Side-chain replacements in a minibinder against an ArsR family protein

The target was a bacterial regulatory protein of the ArsR family, from Cyanophyceae.

Target sequence: MRVLDHTVNASSATAPAPSLTEAGARALLKALADPLRLQVLEALGDGERCVCDLGGDLGLAQSKLSFHLKVMREAGLLAARDQGRWTYYRLQPEAIGALQQWLDRLVVHSQRPAPACPD

Starting binder sequence: SMLDEMLEFLRENGAPEAIVERFRRKAEAAGGRKSFEDIIVSAYNDALEEDDDDLQRLYQRMFEALQQ

Modelled complex:
């Protein structure tokens, strides 16, 4: 399930993509809160990889890797493409960007001074 | 059937009947339009949303067994 419910048209309309809800951010964080899924995320940081190469580089059995890739894709973190009998995965920039923006909103206002405490 | 084998896997691994029935309903609702791998991942994501670590591990084992 994708945590984002909005796409812009090809002309890049003025409306921005909807911000992540708290529930959407939580879903992405839960999908990333697994050591193997974090390793997959980091391995894909240098670009698209085929499943065979990912398995070899990460030292994971193919069934275990396949499971984690499907969990991450369903969460919207990865995109997959097939070419012949090979499957390639890449990071989904929309989901990554949405999480970055959600976190950035927290930081932007974090420096507001507290109002004075009344008696 | 493949569904029956998967329901038996859940029982053999300690899933209560309520969980077995919940998985059966999910598989039947898919109506053959989803692979069992995708149904298992969907069930795993429900367990993830519910913070049920034991059920998460059970569905992961089920997926891996299906791959073999």
């Amino acid at each position: 399930m994708r945590v984002l419910d909005h796409t812009v048209n090809a002309s890049s309309a003025t409306a921005p993509a909807p911000s992540l809800t708290e529930a959407g951010a939580r879903a992405l964080l839960k999908a990333l809160a697994d050591p193997l899924r974090l390793q997959v995320l980091e391995a894909l940081g240098d670009g698209e990889r085929c499943v065979c190469d990912l398995g070899g580089d990460l030292g994971l059995a193919q069934s275990k890797l396949s499971f984690h890739l499907k969990v991450m894709r369903e969460a919207g973190l990865l995109a997959a493409r097939d070419q012949g009998r090979w499957t390639y995965y890449r990071l989904q920039p929309e989901a990554i960007g949405a999480l970055q923006q959600w976190l950035d909103r927290l930081v932007v206002h974090s420096q507001r001074p507290a109002p004075a405490c009344p008696d | 059937s493949m569904l029956d084998e998967m329901l038996e896997f859940l029982r053999e691994n300690g899933a209560p009947e309520a969980i077995v029935e919940r998985f059966r309903r999910k598989a039947e609702a898919a109506g053959g339009r989803k692979s069992f791998e995708d149904i298992i991942v969907s069930a795993y994501n429900d367990a993830l949303e519910e913070d049920d670590d034991d059920l998460q591990r059970l569905y992961q084992r089920m997926f891996e067994a299906l791959q073999q």

All structures and changes in binding described here were predicted by computer, and none was measured in the laboratory.

With E12R, the binder was predicted to hold the target about as tightly as the starting design did. Position 12 lay in the binder's first helix, where neither glutamate nor arginine made lasting contact with the target, which probably explains why reversing the charge mattered so little. The starting design remained the template, the design on which the next candidate was built.

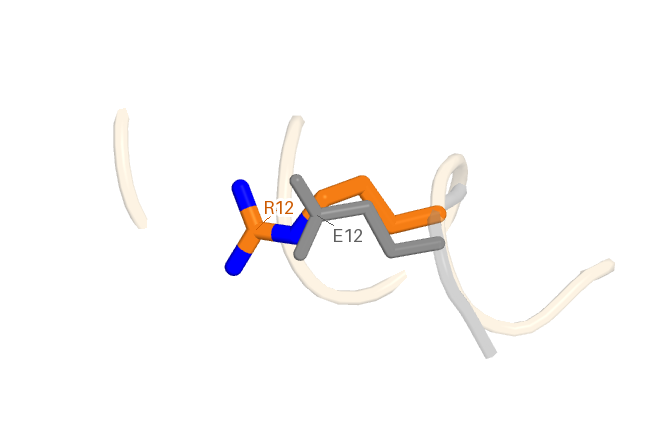
E12R, with the old side chain gray and the new one orange; target residues, otherwise blue, are too distant to appear. Only one of the repeated predictions is pictured each time, with dashes for its possible hydrogen bonds; the text counts only contacts that most of the models share.

For the L48G+E49S candidate, modelled binding deteriorated. In the binder's third helix, L48 had rested against target K30 and made a backbone hydrogen bond to it, while E49 had formed a salt bridge with target R26. G48 only grazed these residues, and S49 offered R26 a backbone hydrogen bond instead. Binder V41 gained contact with target F67, but lost packing, lost charge or glycine's flexibility may have outweighed that.

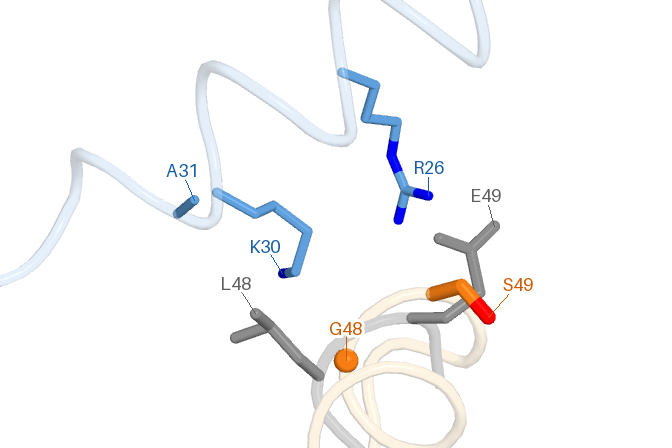
L48G+E49S beside target R26, K30 and A31.

The binder bearing Y44M+N45R+Q60I was predicted to engage the target less tightly than the template did. On the third helix, Y44 had hydrogen-bonded to target R37 and lain against target F67 and V71, and N45 had hydrogen-bonded to target E74. Binder Q60, on the fourth helix, had also touched F67. The candidate could not be placed reliably, so its contacts were unknown. Losing the tyrosine's ring and hydroxyl was one possible cause.

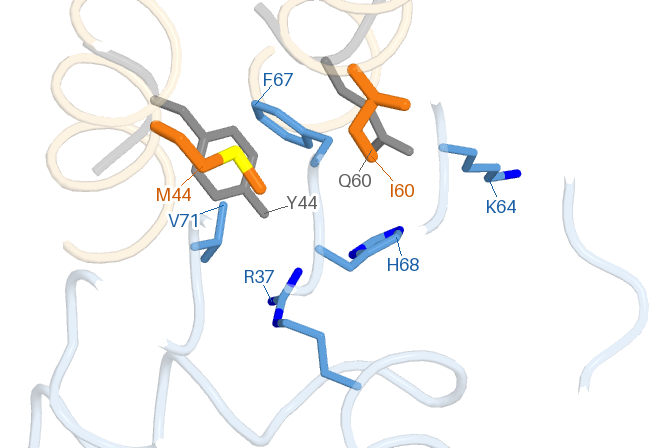
Y44M and Q60I with target R37, K64, F67, H68 and V71.

N45I was likely an improvement, according to the prediction. The asparagine's hydrogen bond to target E74 gave way to isoleucine packing against the same residue, and binder E37 gained a salt bridge with target K70. Glutamate has a nonpolar stretch beneath its charged tip, and covering it may have been worth more than a hydrogen bond in competition with water. This candidate became the template.

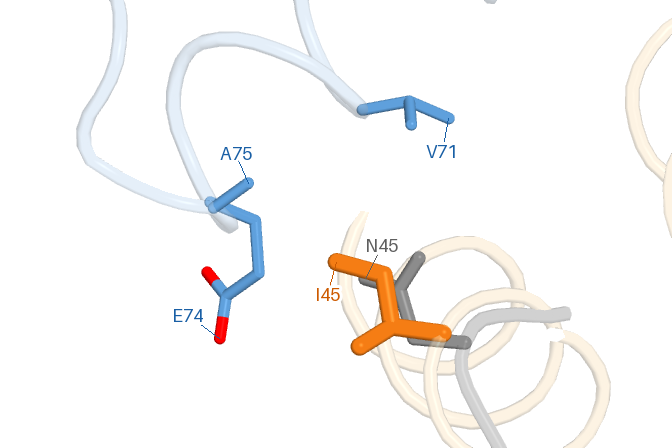
N45I near target V71, E74 and A75.

As far as predicted binding went, V41F was highly detrimental. The valine, on the third helix, had nestled against target K70, V71 and E74. With phenylalanine there, no dependable arrangement of the complex emerged. Both side chains are hydrophobic, so size and shape were the likely problem: a space that suited valine may have had no room for an aromatic ring.

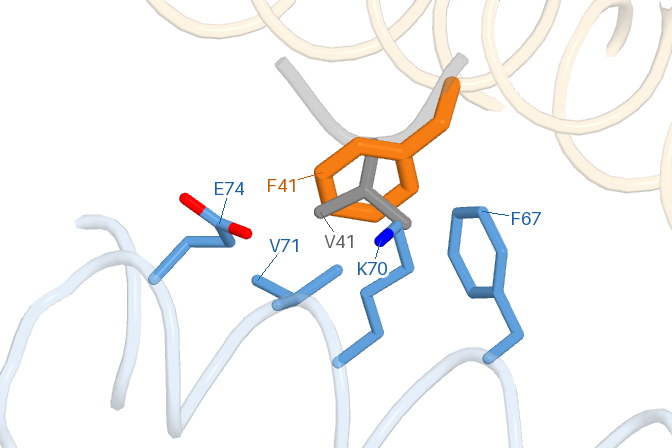
V41F among target F67, K70, V71 and E74.

Following I45E+L48E+Q60L, computed binding was greatly reduced. In the template, I45 had packed against target E74, L48 had made a backbone hydrogen bond to target K30, and Q60 had touched target F67. The candidate's position on the target was uncertain. Putting negative charges in place of nonpolar side chains on the third helix was a plausible cause, although the three replacements could not be judged separately here.

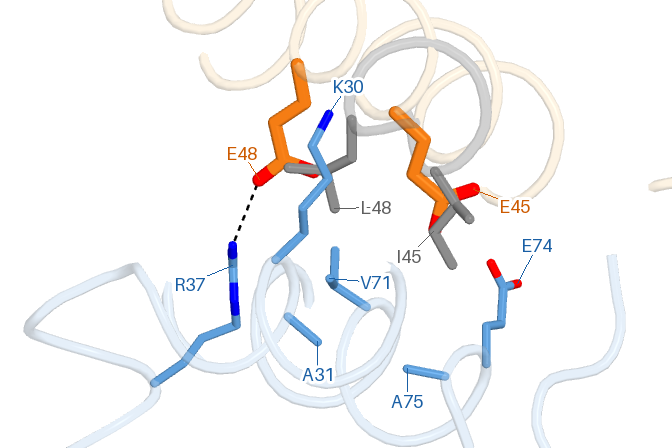
I45E and L48E with target K30, A31, R37, V71, E74 and A75.

With R24L+F63H, the binder appeared in the prediction to bind far less tightly. Position 24, in the second helix, had no stable target contact before or after. On the fourth helix, F63 had lain across target S66, F67 and K70, whereas histidine reached only F67. Binder V41 also exchanged contact with target E74 for F67. The smaller, more polar ring was the likelier culprit, though R24L could have affected the binder's fold.

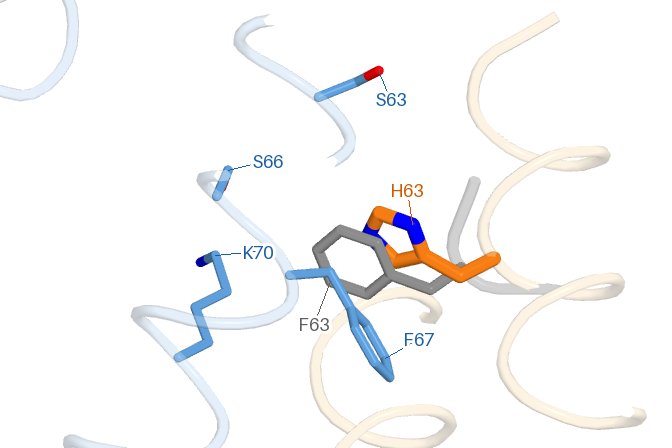
F63H facing target S63, S66, F67 and K70.

For the candidate carrying I45E alone, predicted binding deteriorated sharply. The isoleucine had packed against target E74, but the new glutamate hardly reached it, presumably because like charges repel. The binder also lost the salt bridge from E37 to target K70, the packing of V41 against target E74, and a backbone hydrogen bond between E49 and target K30. I45E was thus damaging by itself and could have accounted for the result of I45E+L48E+Q60L, though that did not clear its companions.

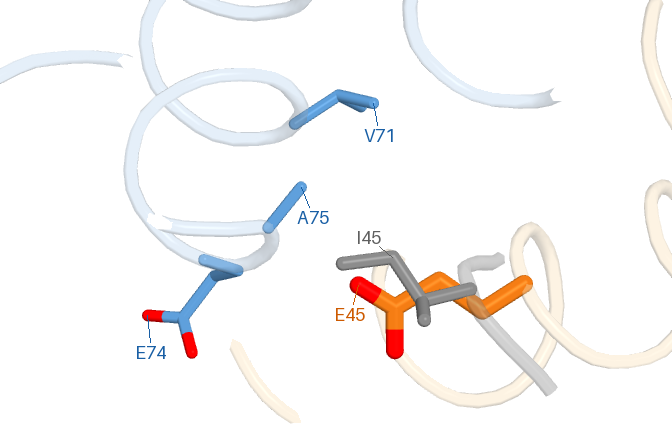
I45E near target V71, E74 and A75.

The binder bearing E64W was expected to engage the target less tightly than the template did. E64, on the fourth helix, had only brushed target S63 and K64, and tryptophan packed against them, so the added contact did not explain the loss. Perhaps a negative charge near the lysine was more useful than a bulky ring on this polar patch.

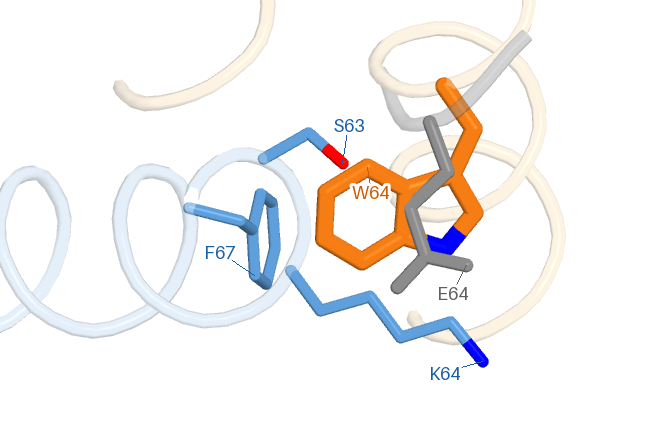
E64W beside target S63, K64 and F67.

D38L+F63M was likely a major setback for modelled binding. D38, on the third helix, had formed salt bridges with target K70 and R73, and binder F63 had covered target S66, F67 and K70. No trustworthy placement was found for the candidate. Leucine cannot pair with a positive charge, and methionine lacks the flat, rigid face of phenylalanine, so either replacement could have been responsible.

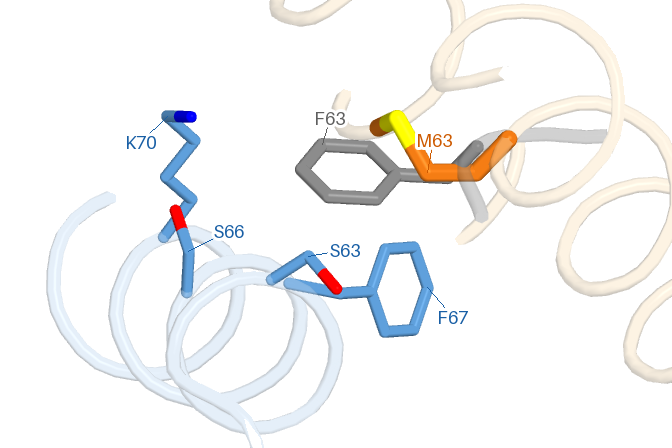
F63M facing target S63, S66, F67 and K70.

In terms of predicted binding, L48M+Q67S was highly beneficial. M48 kept the backbone hydrogen bond to target K30 and added packing against K30 and its neighbour A31. On the fourth helix, Q67 had leaned on target S63, which the shorter serine scarcely met. Elsewhere, binder V41 gained contact with target F67, and binder E64 formed a salt bridge with target K64. The flexible, unbranched methionine may have let the helices settle more closely, but neither replacement was tried alone. Both were carried into the new template, alongside N45I.

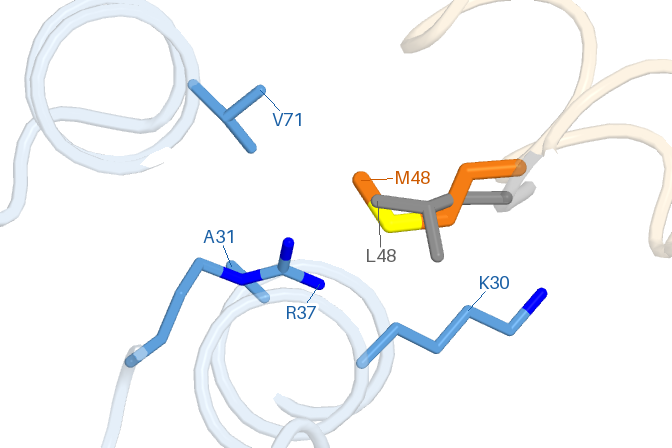
L48M with target K30, A31, R37 and V71.

Following Y44V+M48D, modelled binding fell steeply. Valine retained the tyrosine's contact with target F67 but lost the packing against target V71 and the hydrogen bond to target R37. Aspartate kept the methionine's interactions with target K30 and even added a salt bridge to it, while losing target A31. The contacts from binder V41 to target F67 and from binder E64 to the charge of target K64 also vanished. The new charge pair apparently could not make up for a poorer overall fit.

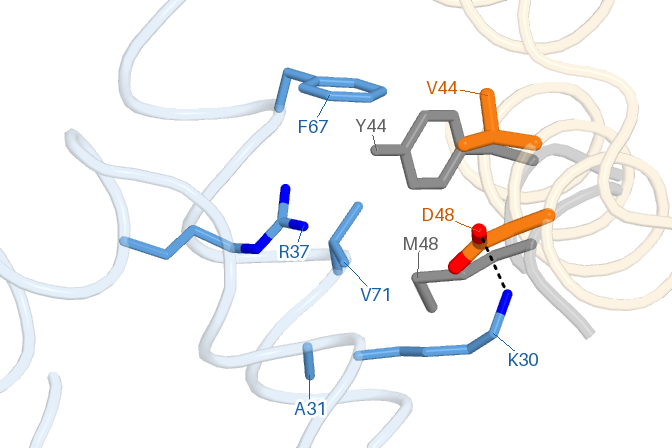
Y44V+M48D with target K30, A31, R37, F67 and V71.

With Y44I+M48Y+E64A, the binder was predicted to bind far less tightly. The candidate gave up the tyrosine that had linked target R37, F67 and V71, the methionine that had lain against target K30 and A31, and the glutamate paired with target K64. Its placement was too doubtful to reveal new contacts. Isoleucine's shorter reach, the bulk of tyrosine at position 48 and the missing charge could each have contributed.

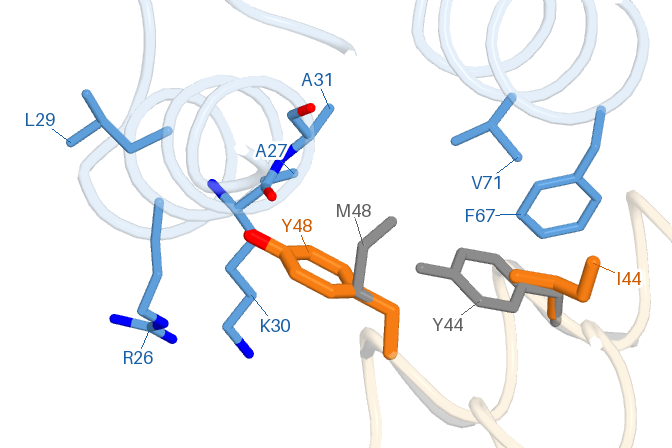
Y44I and M48Y, overlaid on the earlier design's pose, with target R26, A27, L29, K30, A31, F67 and V71.

For the E21Q+D52N+Q56M candidate, computed binding improved. These positions lay in the binder's second helix, the loop after the third helix, and the fourth helix, respectively. None touched the target steadily before or after, so the contacts offered no explanation. Removing negative charges or adding a helix-friendly methionine might have acted indirectly, through the binder's own structure. All three replacements joined the template.

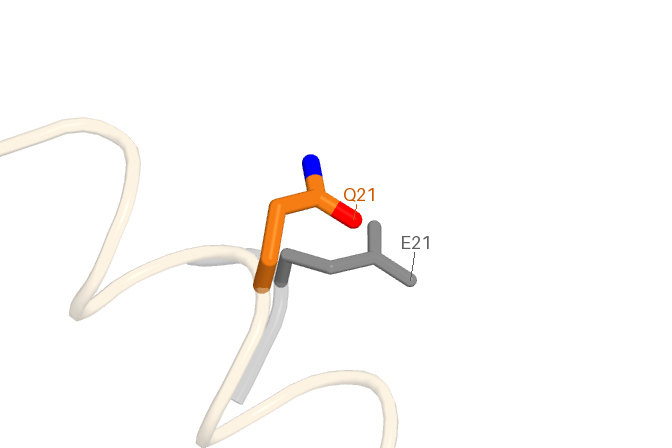
E21Q, with no target residue near enough to be shown.

The binder bearing E37R engaged the target less tightly than the template did, according to the prediction. E37, on the third helix, had both packed against target K70 and formed a salt bridge with it. The arginine found no lasting partner, and binder E64 also lost its packing against target K64. Unlike the charge reversal at position 12, this one put a positive side chain near a target lysine, probably turning attraction into repulsion.

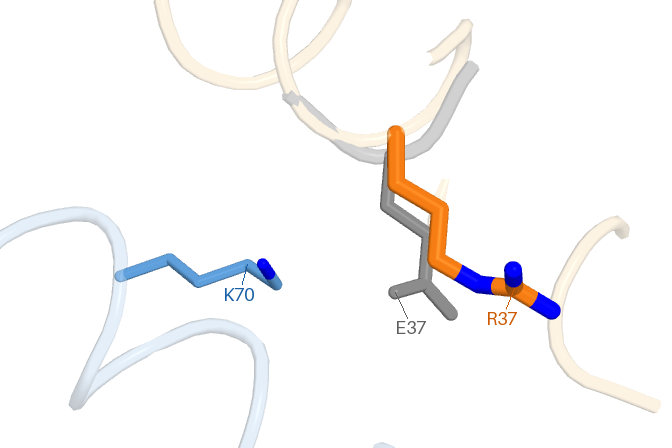
Binder replacement E37R beside target K70.

D38N+M48E+F63V was likely a severe setback for predicted binding. It removed the charge that had paired with target K70 and R73, put an acid where methionine had met target K30 and A31, and took away the ring that had covered target S66, F67 and K70. No reliable complex was obtained. The result echoed earlier losses involving these positions without showing which replacement mattered most.

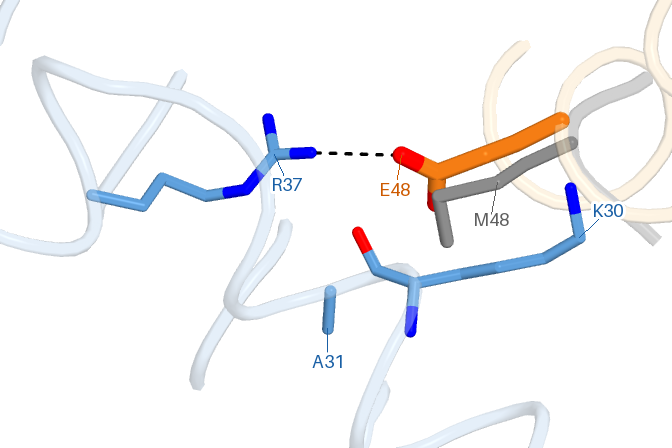
M48E near target K30, A31 and R37.

As far as modelled binding went, V41A+Y44Q+F63L was strongly detrimental. All three original side chains had gathered around target F67, with V41 also touching target K70, V71 and E74. Alanine is smaller than valine, and glutamine and leucine lack the aromatic rings they replaced. The candidate had no convincing position on the target, plausibly because too much of the nonpolar centre of the interface had gone at once.

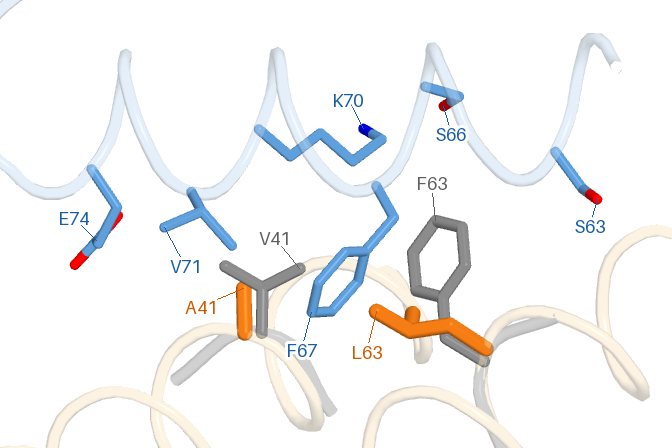
V41A and F63L, overlaid on the earlier design's pose, with target S63, S66, F67, K70, V71 and E74.

The best design overall carried E21Q+N45I+L48M+D52N+Q56M+Q67S. It was predicted to bind far better than the starting design, and its interface was modelled with confidence.

Final binder sequence: SMLDEMLEFLRENGAPEAIVQRFRRKAEAAGGRKSFEDIIVSAYIDAMEEDNDDLMRLYQRMFEALSQ

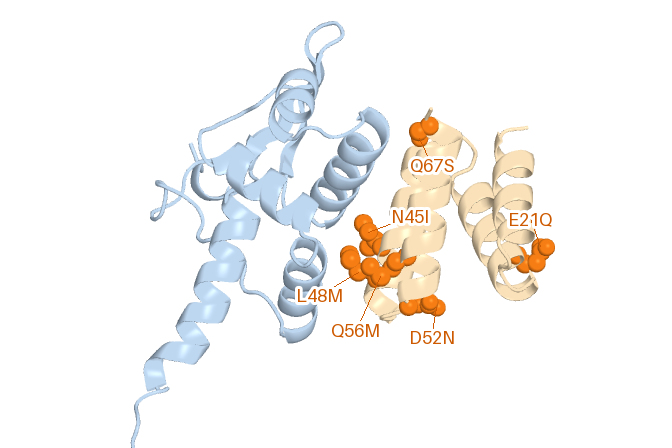
The whole final complex, with the target pale blue, the binder pale orange and the side chains that differ from the start as orange spheres.

Taken together, the predictions favored a binder whose third and fourth helices laid a closely fitted, largely nonpolar surface over target F67, K70 and V71. At its centre were a compact valine at position 41, a tyrosine at 44 that also hydrogen-bonded to target R37, and a phenylalanine at 63, with Q60 alongside. Isoleucine at 45 suited target E74 better than asparagine or glutamate did, and methionine at 48 fitted against target K30 and A31. The preferences at 41 and 45 rested on single replacements, while those at 44, 48, 60 and 63 were inferred from combinations.

Around that centre, the predictions favored acidic binder side chains facing the target's basic ones: E37 with target K70, D38 with target K70 and R73, E64 with target K64, and D51, which was never varied, with target R26 and K30. They disfavored a large ring at 41 or 64, a negative charge at 45 and a positive charge at 37, as well as every combination that removed the aromatic ring at 44 or 63 or put glycine, tyrosine or an acid at 48.